# A minibinder against a YjbQ family protein: design review

The starting design was a 67-residue minibinder built around two helices, and it had no reliably predicted placement on its target, a YjbQ family protein from Euryarchaeota. All structures and binding effects described here, however plausible, were computed and not measured.

Target sequence: MEIFTVSTGRREAKDITPSIKEAVKKLAGGRSGVAFVFTFHTTTALVVNEAESGLMDDLIDAYFSIIPKLNYKHNRIDNNAEAHIMSSAVGNSVALPVEEGELKLGTWQSILLLEFDGPRTRKVGVKFIAE

Starting binder: SSPEEREQKARAAVFLTPARRRTAAQIRDLKALKASLTSGEDRREIQMFIDGLKGNYDFITDALPMS

The two are predicted to dock like this:
Amino acid sequence: MEIFTVSTGRREAKDITPSIKEAVKKLAGGRSGVAFVFTFHTTTALVVNEAESGLMDDLIDAYFSIIPKLNYKHNRIDNNAEAHIMSSAVGNSVALPVEEGELKLGTWQSILLLEFDGPRTRKVGVKFIAE
Amino acid sequence: SSPEEREQKARAAVFLTPARRRTAAQIRDLKALKASLTSGEDRREIQMFIDGLKGNYDFITDALPMS
Repeated sequence: MEIFTVSTGRREAKDITPSIKEAVKKLAGGRSGVAFVFTFHTTTALVVNEAESGLMDDLIDAYFSIIPKLNYKHNRIDNNAEAHIMSSAVGNSVALPVEEGELKLGTWQSILLLEFDGPRTRKVGVKFIAE
Repeated sequence: SSPEEREQKARAAVFLTPARRRTAAQIRDLKALKASLTSGEDRREIQMFIDGLKGNYDFITDALPMS
């Protein structure tokens, strides 16, 4: 498994596709299979979407606009319950096809790390399973 | 409880119930992945992630309205 770090700003979406491609190239060695990509943090999420800067901002804003407005108990401690809830709602991993050592992505597909809290240094992991 | 409180709880449940279900499914899948790993370091990293997701599962449970 390959693990790398990402510097994130507060409530920021980051395109991490180049780092994932590099990790897959190292792990796969020309083979085909599946790449499992994970964020190791419970206030971040992963999505496959377009890496257009306006959409990336819109995704963050849209997710925060739909979270239920409750009196979350965790906000008594860290004031980030919404980030934890959104991380769970969106998801912390994606599975991606690998063909002959390369990620199989559509033309407008990128791998985005969604930072719901931050700024932080975050770990992302890639595990390759050969066919 | 007031009609407004009941509606807010219903809206929260619509959002949080699928989120908790997804978290549970991911925990199950990561346990299966961990069982396939041979590296002790990789298994520990995956276990730490599983433990974090269990925390999120419990967090969502505490936020859900009592049914």

Each step mutated the parent, meaning the best design up to that point, and was compared with it. All mutations were in the binder.

## 1. A19D

A19, in the first helix, became aspartate; with the parent's placement uncertain, the alanine had no assignable contacts. The mutation was disfavored by the calculation and dropped. The variant had no dependable pose either, so contacts could not explain the loss.

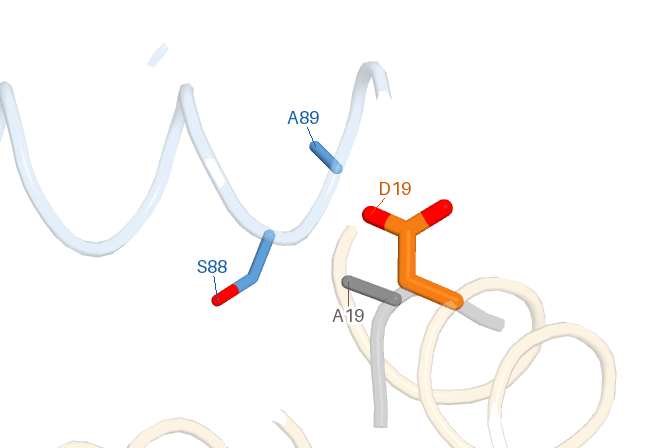
A19D near target S88 and A89, with the old side chain gray, the new one orange and target residues blue. The close-ups each come from a single predicted structure, whose polar contacts are dashed; the text counts only contacts that most of the models share.

## 2. N56A+F59V

Two side chains of the second helix were shortened, neither with a known partner on the target. The predicted effect was negative, and the starting design remained the parent. The variant's placement was also unresolved, and the two mutations could not be judged separately.

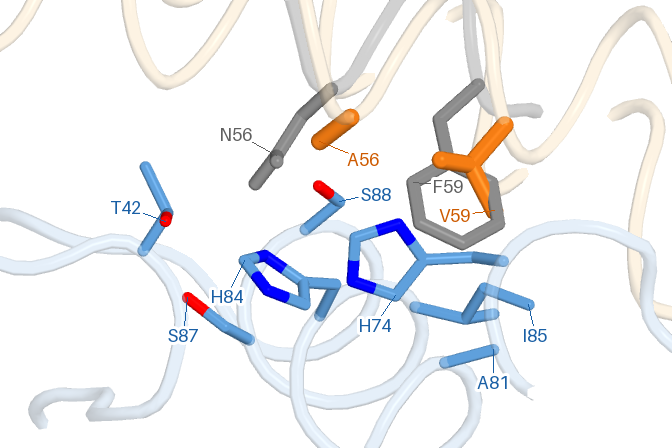
N56A+F59V with target T42, H74, A81, H84, I85, S87 and S88.

## 3. E45D

E45, a second-helix residue whose contacts were likewise unknown, lost one methylene group but kept its charge. This was predicted to improve binding, and the variant became the parent.

The binder now adopted a well-defined pose, in which D45 lay against target M1 and K127 and formed a salt bridge with the lysine. The shorter, less flexible acid may have held its charge in a better position for that pairing.

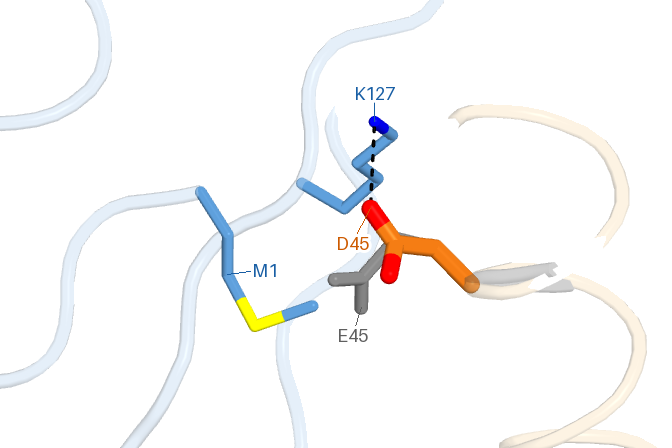
E45D with target M1 and K127, the old binder superimposed on the new pose.

## 4. F15R+R22M

Both mutations fell in the first helix, where F15 rested on target I66, I67 and A89, and R22 hydrogen-bonded to the backbone of that same alanine. By the model, the variant was far less likely to bind, and it was discarded.

It no longer had a reliable pose. Placing a charge on a hydrophobic patch and removing a hydrogen-bond donor were both plausible causes, and this step did not separate them.

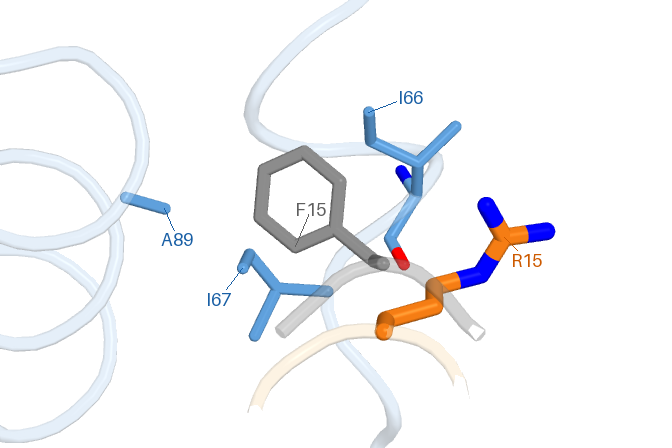
F15R with target I66, I67 and A89.

## 5. E41F

E41, in the second helix, only grazed target K127 and was replaced by phenylalanine. The calculation strongly disfavored the change, so the glutamate stayed.

The binder's placement became uncertain, a large effect that so marginal a contact did not explain. One possibility was that negative charge near the target lysine mattered even without a direct salt bridge.

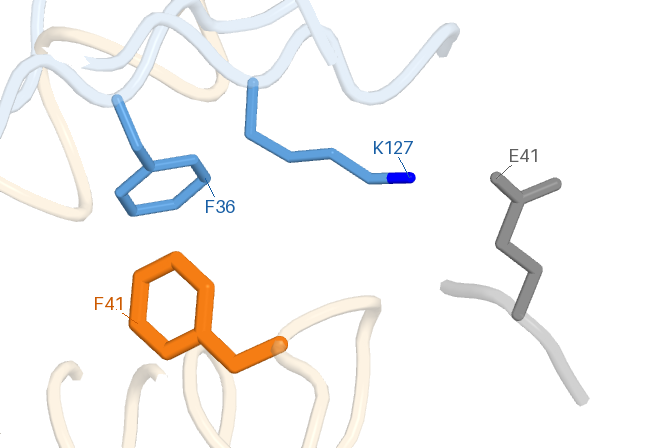
E41F with target F36 and K127, the variant superimposed on the parent's pose.

## 6. I46V

The second-helix residue I46, which sat against target F36 and I129, was trimmed to valine. The variant was inferior by the score and was not kept. No trustworthy pose remained, suggesting that this hydrophobic patch needed the full reach of isoleucine.

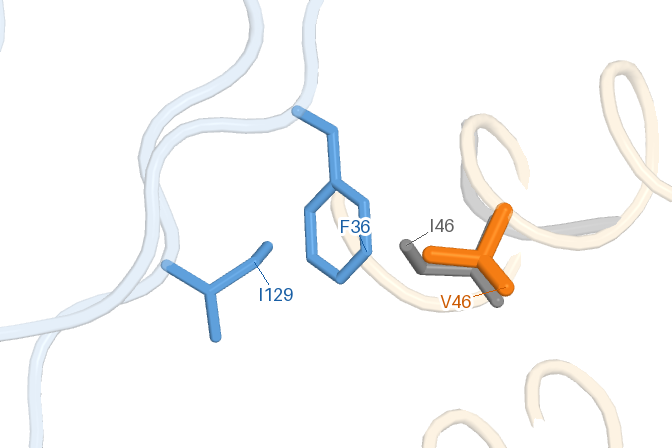
I46V with target F36 and I129.

## 7. Q8Y+R22T

In the first helix, Q8 lay along target P68, K69 and L70 and hydrogen-bonded to the K69 backbone, while R22 bonded to the backbone of target A89. Replacing them with tyrosine and threonine was predicted to impair binding, and the parent was retained.

The variant could not be placed with confidence. Threonine was probably too short to replace the arginine's bond, and tyrosine may have fitted the target loop poorly, but neither was tested alone.

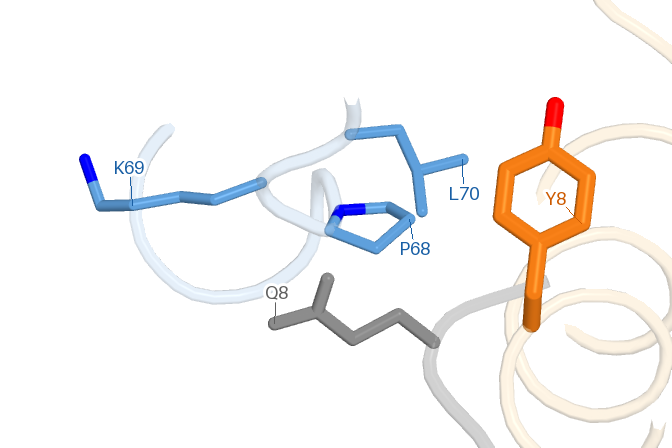
Q8Y with target P68, K69 and L70, the variant overlaid on the parent's pose.

## 8. R22H+I60L

R22, the donor to the target A89 backbone, became histidine, and second-helix I60, which touched target S88, became leucine. The predicted effect was roughly neutral, and the parent stood.

H22 made no consistent contact, whereas L60 reached both S88 and A89 of the target. Binder Q8 also stopped packing against target K69. Either the arginine's bond was dispensable or the leucine's added packing offset its loss.

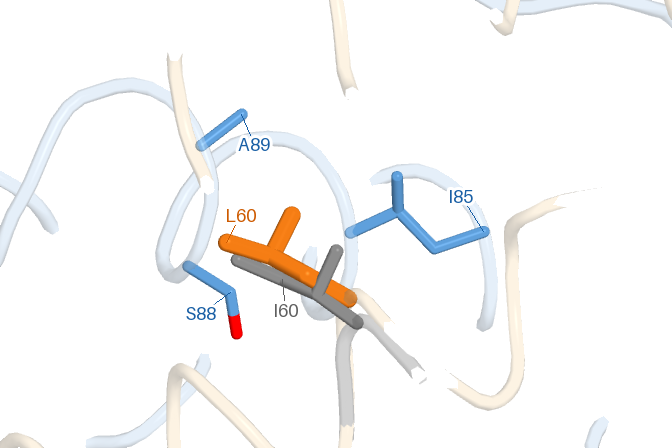
I60L with target I85, S88 and A89.

## 9. E5I+Q8L

Two polar residues early in the first helix became hydrophobic. E5 had just brushed target L70, and Q8 had contacted target P68 through L70, including the backbone bond to K69. The calculation had no real preference, and neither mutation was carried forward.

I5 found no stable partner, and L8 kept target P68 and L70 but lost K69. Elsewhere, binder L37, D42 and F49 gained contact with target I129, K127 and M1, respectively, while binder M48 left target F38. These changes may have balanced out.

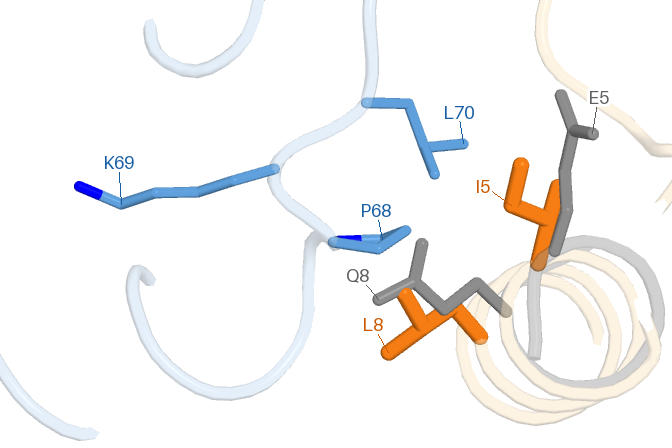
E5I+Q8L with target P68, K69 and L70.

## 10. L33R+F59V

L33, in the first helix, leaned on target F36, and F59, in the second, on target H84 and I85. With arginine and valine in their places, the variant was far superior by the score and became the parent.

R33 preserved the F36 contact and added a salt bridge to target E131. V59 settled against target I85 and S88, and nearby binder N56 gained a hydrogen bond to S88. Binder D42 also met target K127, while Q8 and M48 lost their packing on target K69 and M1. The smaller valine may have let the binder seat better against the target helix, although this step alone could not apportion the gain.

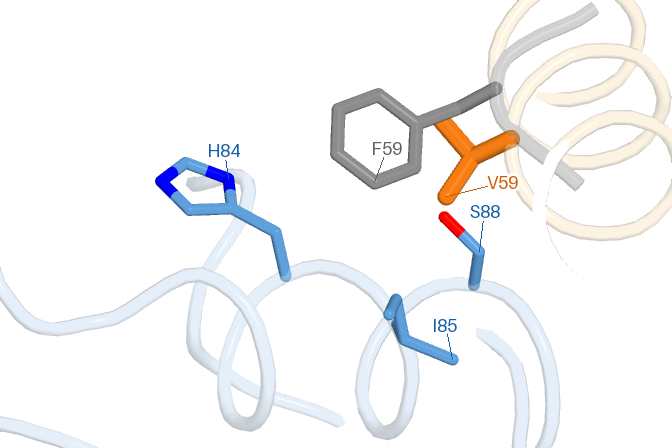
F59V with target H84, I85 and S88.

## 11. R33L

R33, which touched target F36 and paired with target E131, was returned to leucine while V59 stayed. Predicted binding was essentially unchanged, so the parent kept its arginine.

L33 still covered target F36, without the salt bridge. That bridge therefore appeared to add little, which pointed to F59V as the main source of the gain in step 10. The loss in step 2 may thus have come from N56A or from the different parent.

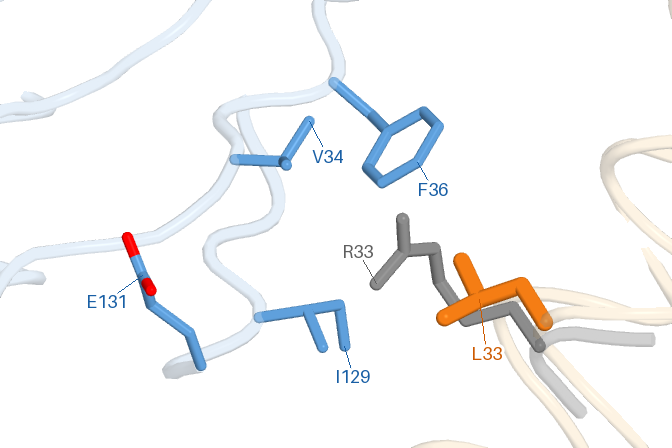
R33L with target V34, F36, I129 and E131.

## 12. S67L

The binder's terminal residue, S67, had no persistent contact with the target and was changed to leucine. The calculation favored this mutation, and it was carried forward.

L67 rested on target P68. Binder L16, M48 and M66 also picked up target I85, M1 and L70, respectively. A hydrophobic side chain against the proline ring probably helped to secure this end of the binder.

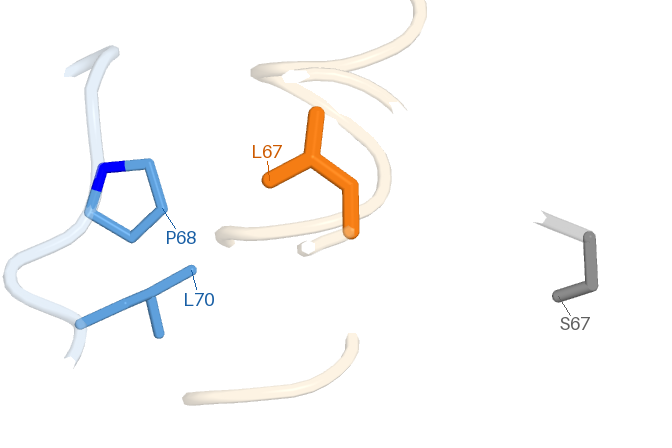
S67L with target P68 and L70, the old binder superimposed on the new pose.

## 13. N56Y

N56, which packed against target S88 and hydrogen-bonded to both S88 and N92, became tyrosine. The predicted effect was strongly negative, and the asparagine was kept.

Y56 bonded to the backbone of target H41 and T44 and touched target T42, S87, S88, G91 and N92. Meanwhile, binder F15 lost target I67 and gained M86. Despite its wider contacts, the ring probably disturbed a site better suited to a compact amide.

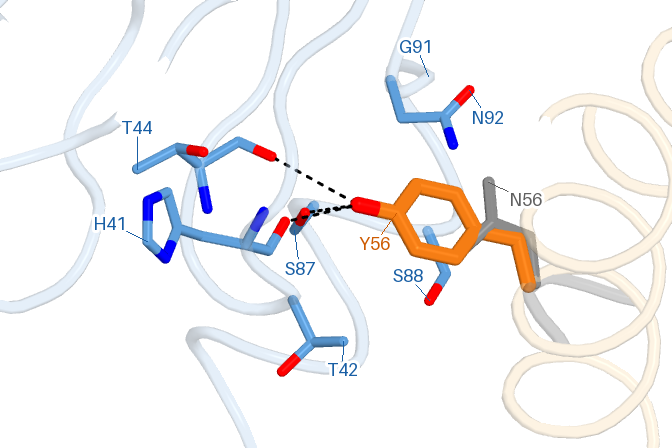
N56Y with target H41, T42, T44, S87, S88, G91 and N92.

## 14. A19W

Tryptophan replaced A19, whose methyl group sat against target A89. This was predicted to impair binding severely and was rejected.

W19 spread over target Y63, I66, M86 and A89, but binder F15 lost target Y63, I67 and A89. New contacts from binder R22 to the target V90 backbone and from D42 to target I129 did not make up the loss. The indole seemed to crowd out F15. Together with A19D, this suggested that position 19 needed a small, nonpolar residue.

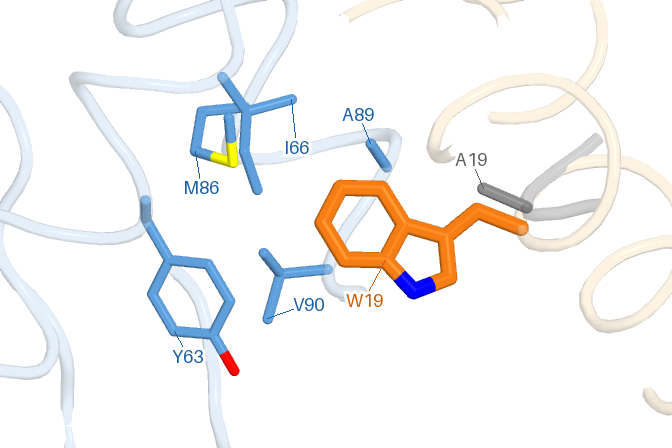
A19W with target Y63, I66, M86, A89 and V90.

## 15. N56T+M66N

N56, bonded to target S88 and N92, became threonine, and M66, which ended the second helix against target L70 and Y72, became asparagine. The model rated the variant much less likely to bind, and the parent was unchanged.

T56 still touched S88 and bonded to N92 but lost the S88 hydrogen bond, while N66 scarcely reached L70. Binder F15 and L16 both left target I67, and I46 left target I129, although R22 and D42 gained the same contacts as in step 14. The missing bond, the reduced hydrophobic cover or both could have been responsible.

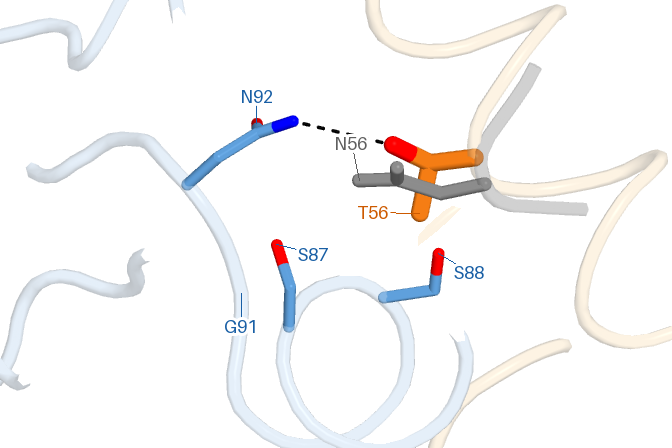
N56T with target S87, S88, G91 and N92.

## 16. F49L+L53K

In the second helix, F49 contacted target F36, F38 and K127, whereas L53 had no regular partner. Changing them to leucine and lysine had a positive predicted effect, and both mutations were kept.

L49 retained the two target phenylalanines, and K53 hydrogen-bonded to the backbone of target S93. The backbone of binder G52 gained a bond to target N92. Binder D42 replaced I46 against target I129, and M48 lost target M1 and F40. A smaller residue at 49 may have eased the helix's approach while lysine supplied a donor, but their contributions were not isolated.

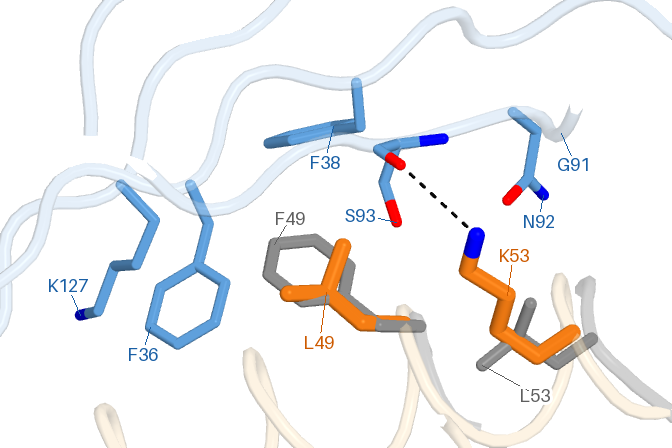
F49L+L53K with target F36, F38, G91, N92, S93 and K127.

## The final design and what the target wants

The best design came from step 16 and carried L33R+E45D+F49L+L53K+F59V+S67L. It was far superior to the start by the score and had a confidently predicted interface.

Final binder: SSPEEREQKARAAVFLTPARRRTAAQIRDLKARKASLTSGEDRRDIQMLIDGKKGNYDVITDALPML

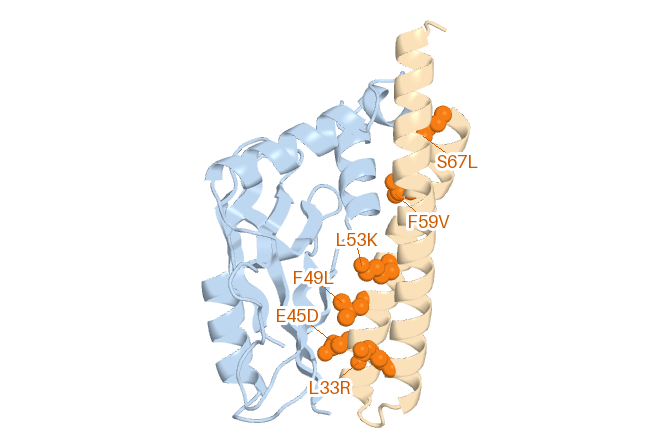
The final complex, with the target pale blue, the binder pale orange and side chains that differ from the start as orange spheres.

The predictions favored hydrophobic cover on two regions of the target. On its helices and loops, binder F15 lay against Y63, I66, I67 and A89, supported by binder L16 and a small A19, while binder M66 and L67 covered target P68, L70 and Y72. Valine suited position 59, beside target I85 and S88, better than phenylalanine. On the target's strands, F36 and F38 were met by the aliphatic side chains of binder L30, I46, M48 and L49.

The favored polar residues were aspartate at 45 for target K127, glutamate retained at 41, and asparagine at 56 beside target S88 and N92. Lysine at 53, reaching the target S93 backbone, was favored together with leucine at 49. Position 33 accepted leucine or arginine about equally.

The calculations argued against charge or bulk at 19, an aromatic ring at 41 or 56, and shortening I46. Arginine at 15 and asparagine at 66 were also suspect, though each was tried only in a pair. Overall, the predictions favored side chains that fitted without displacing their neighbors over larger ones that simply touched more of the target.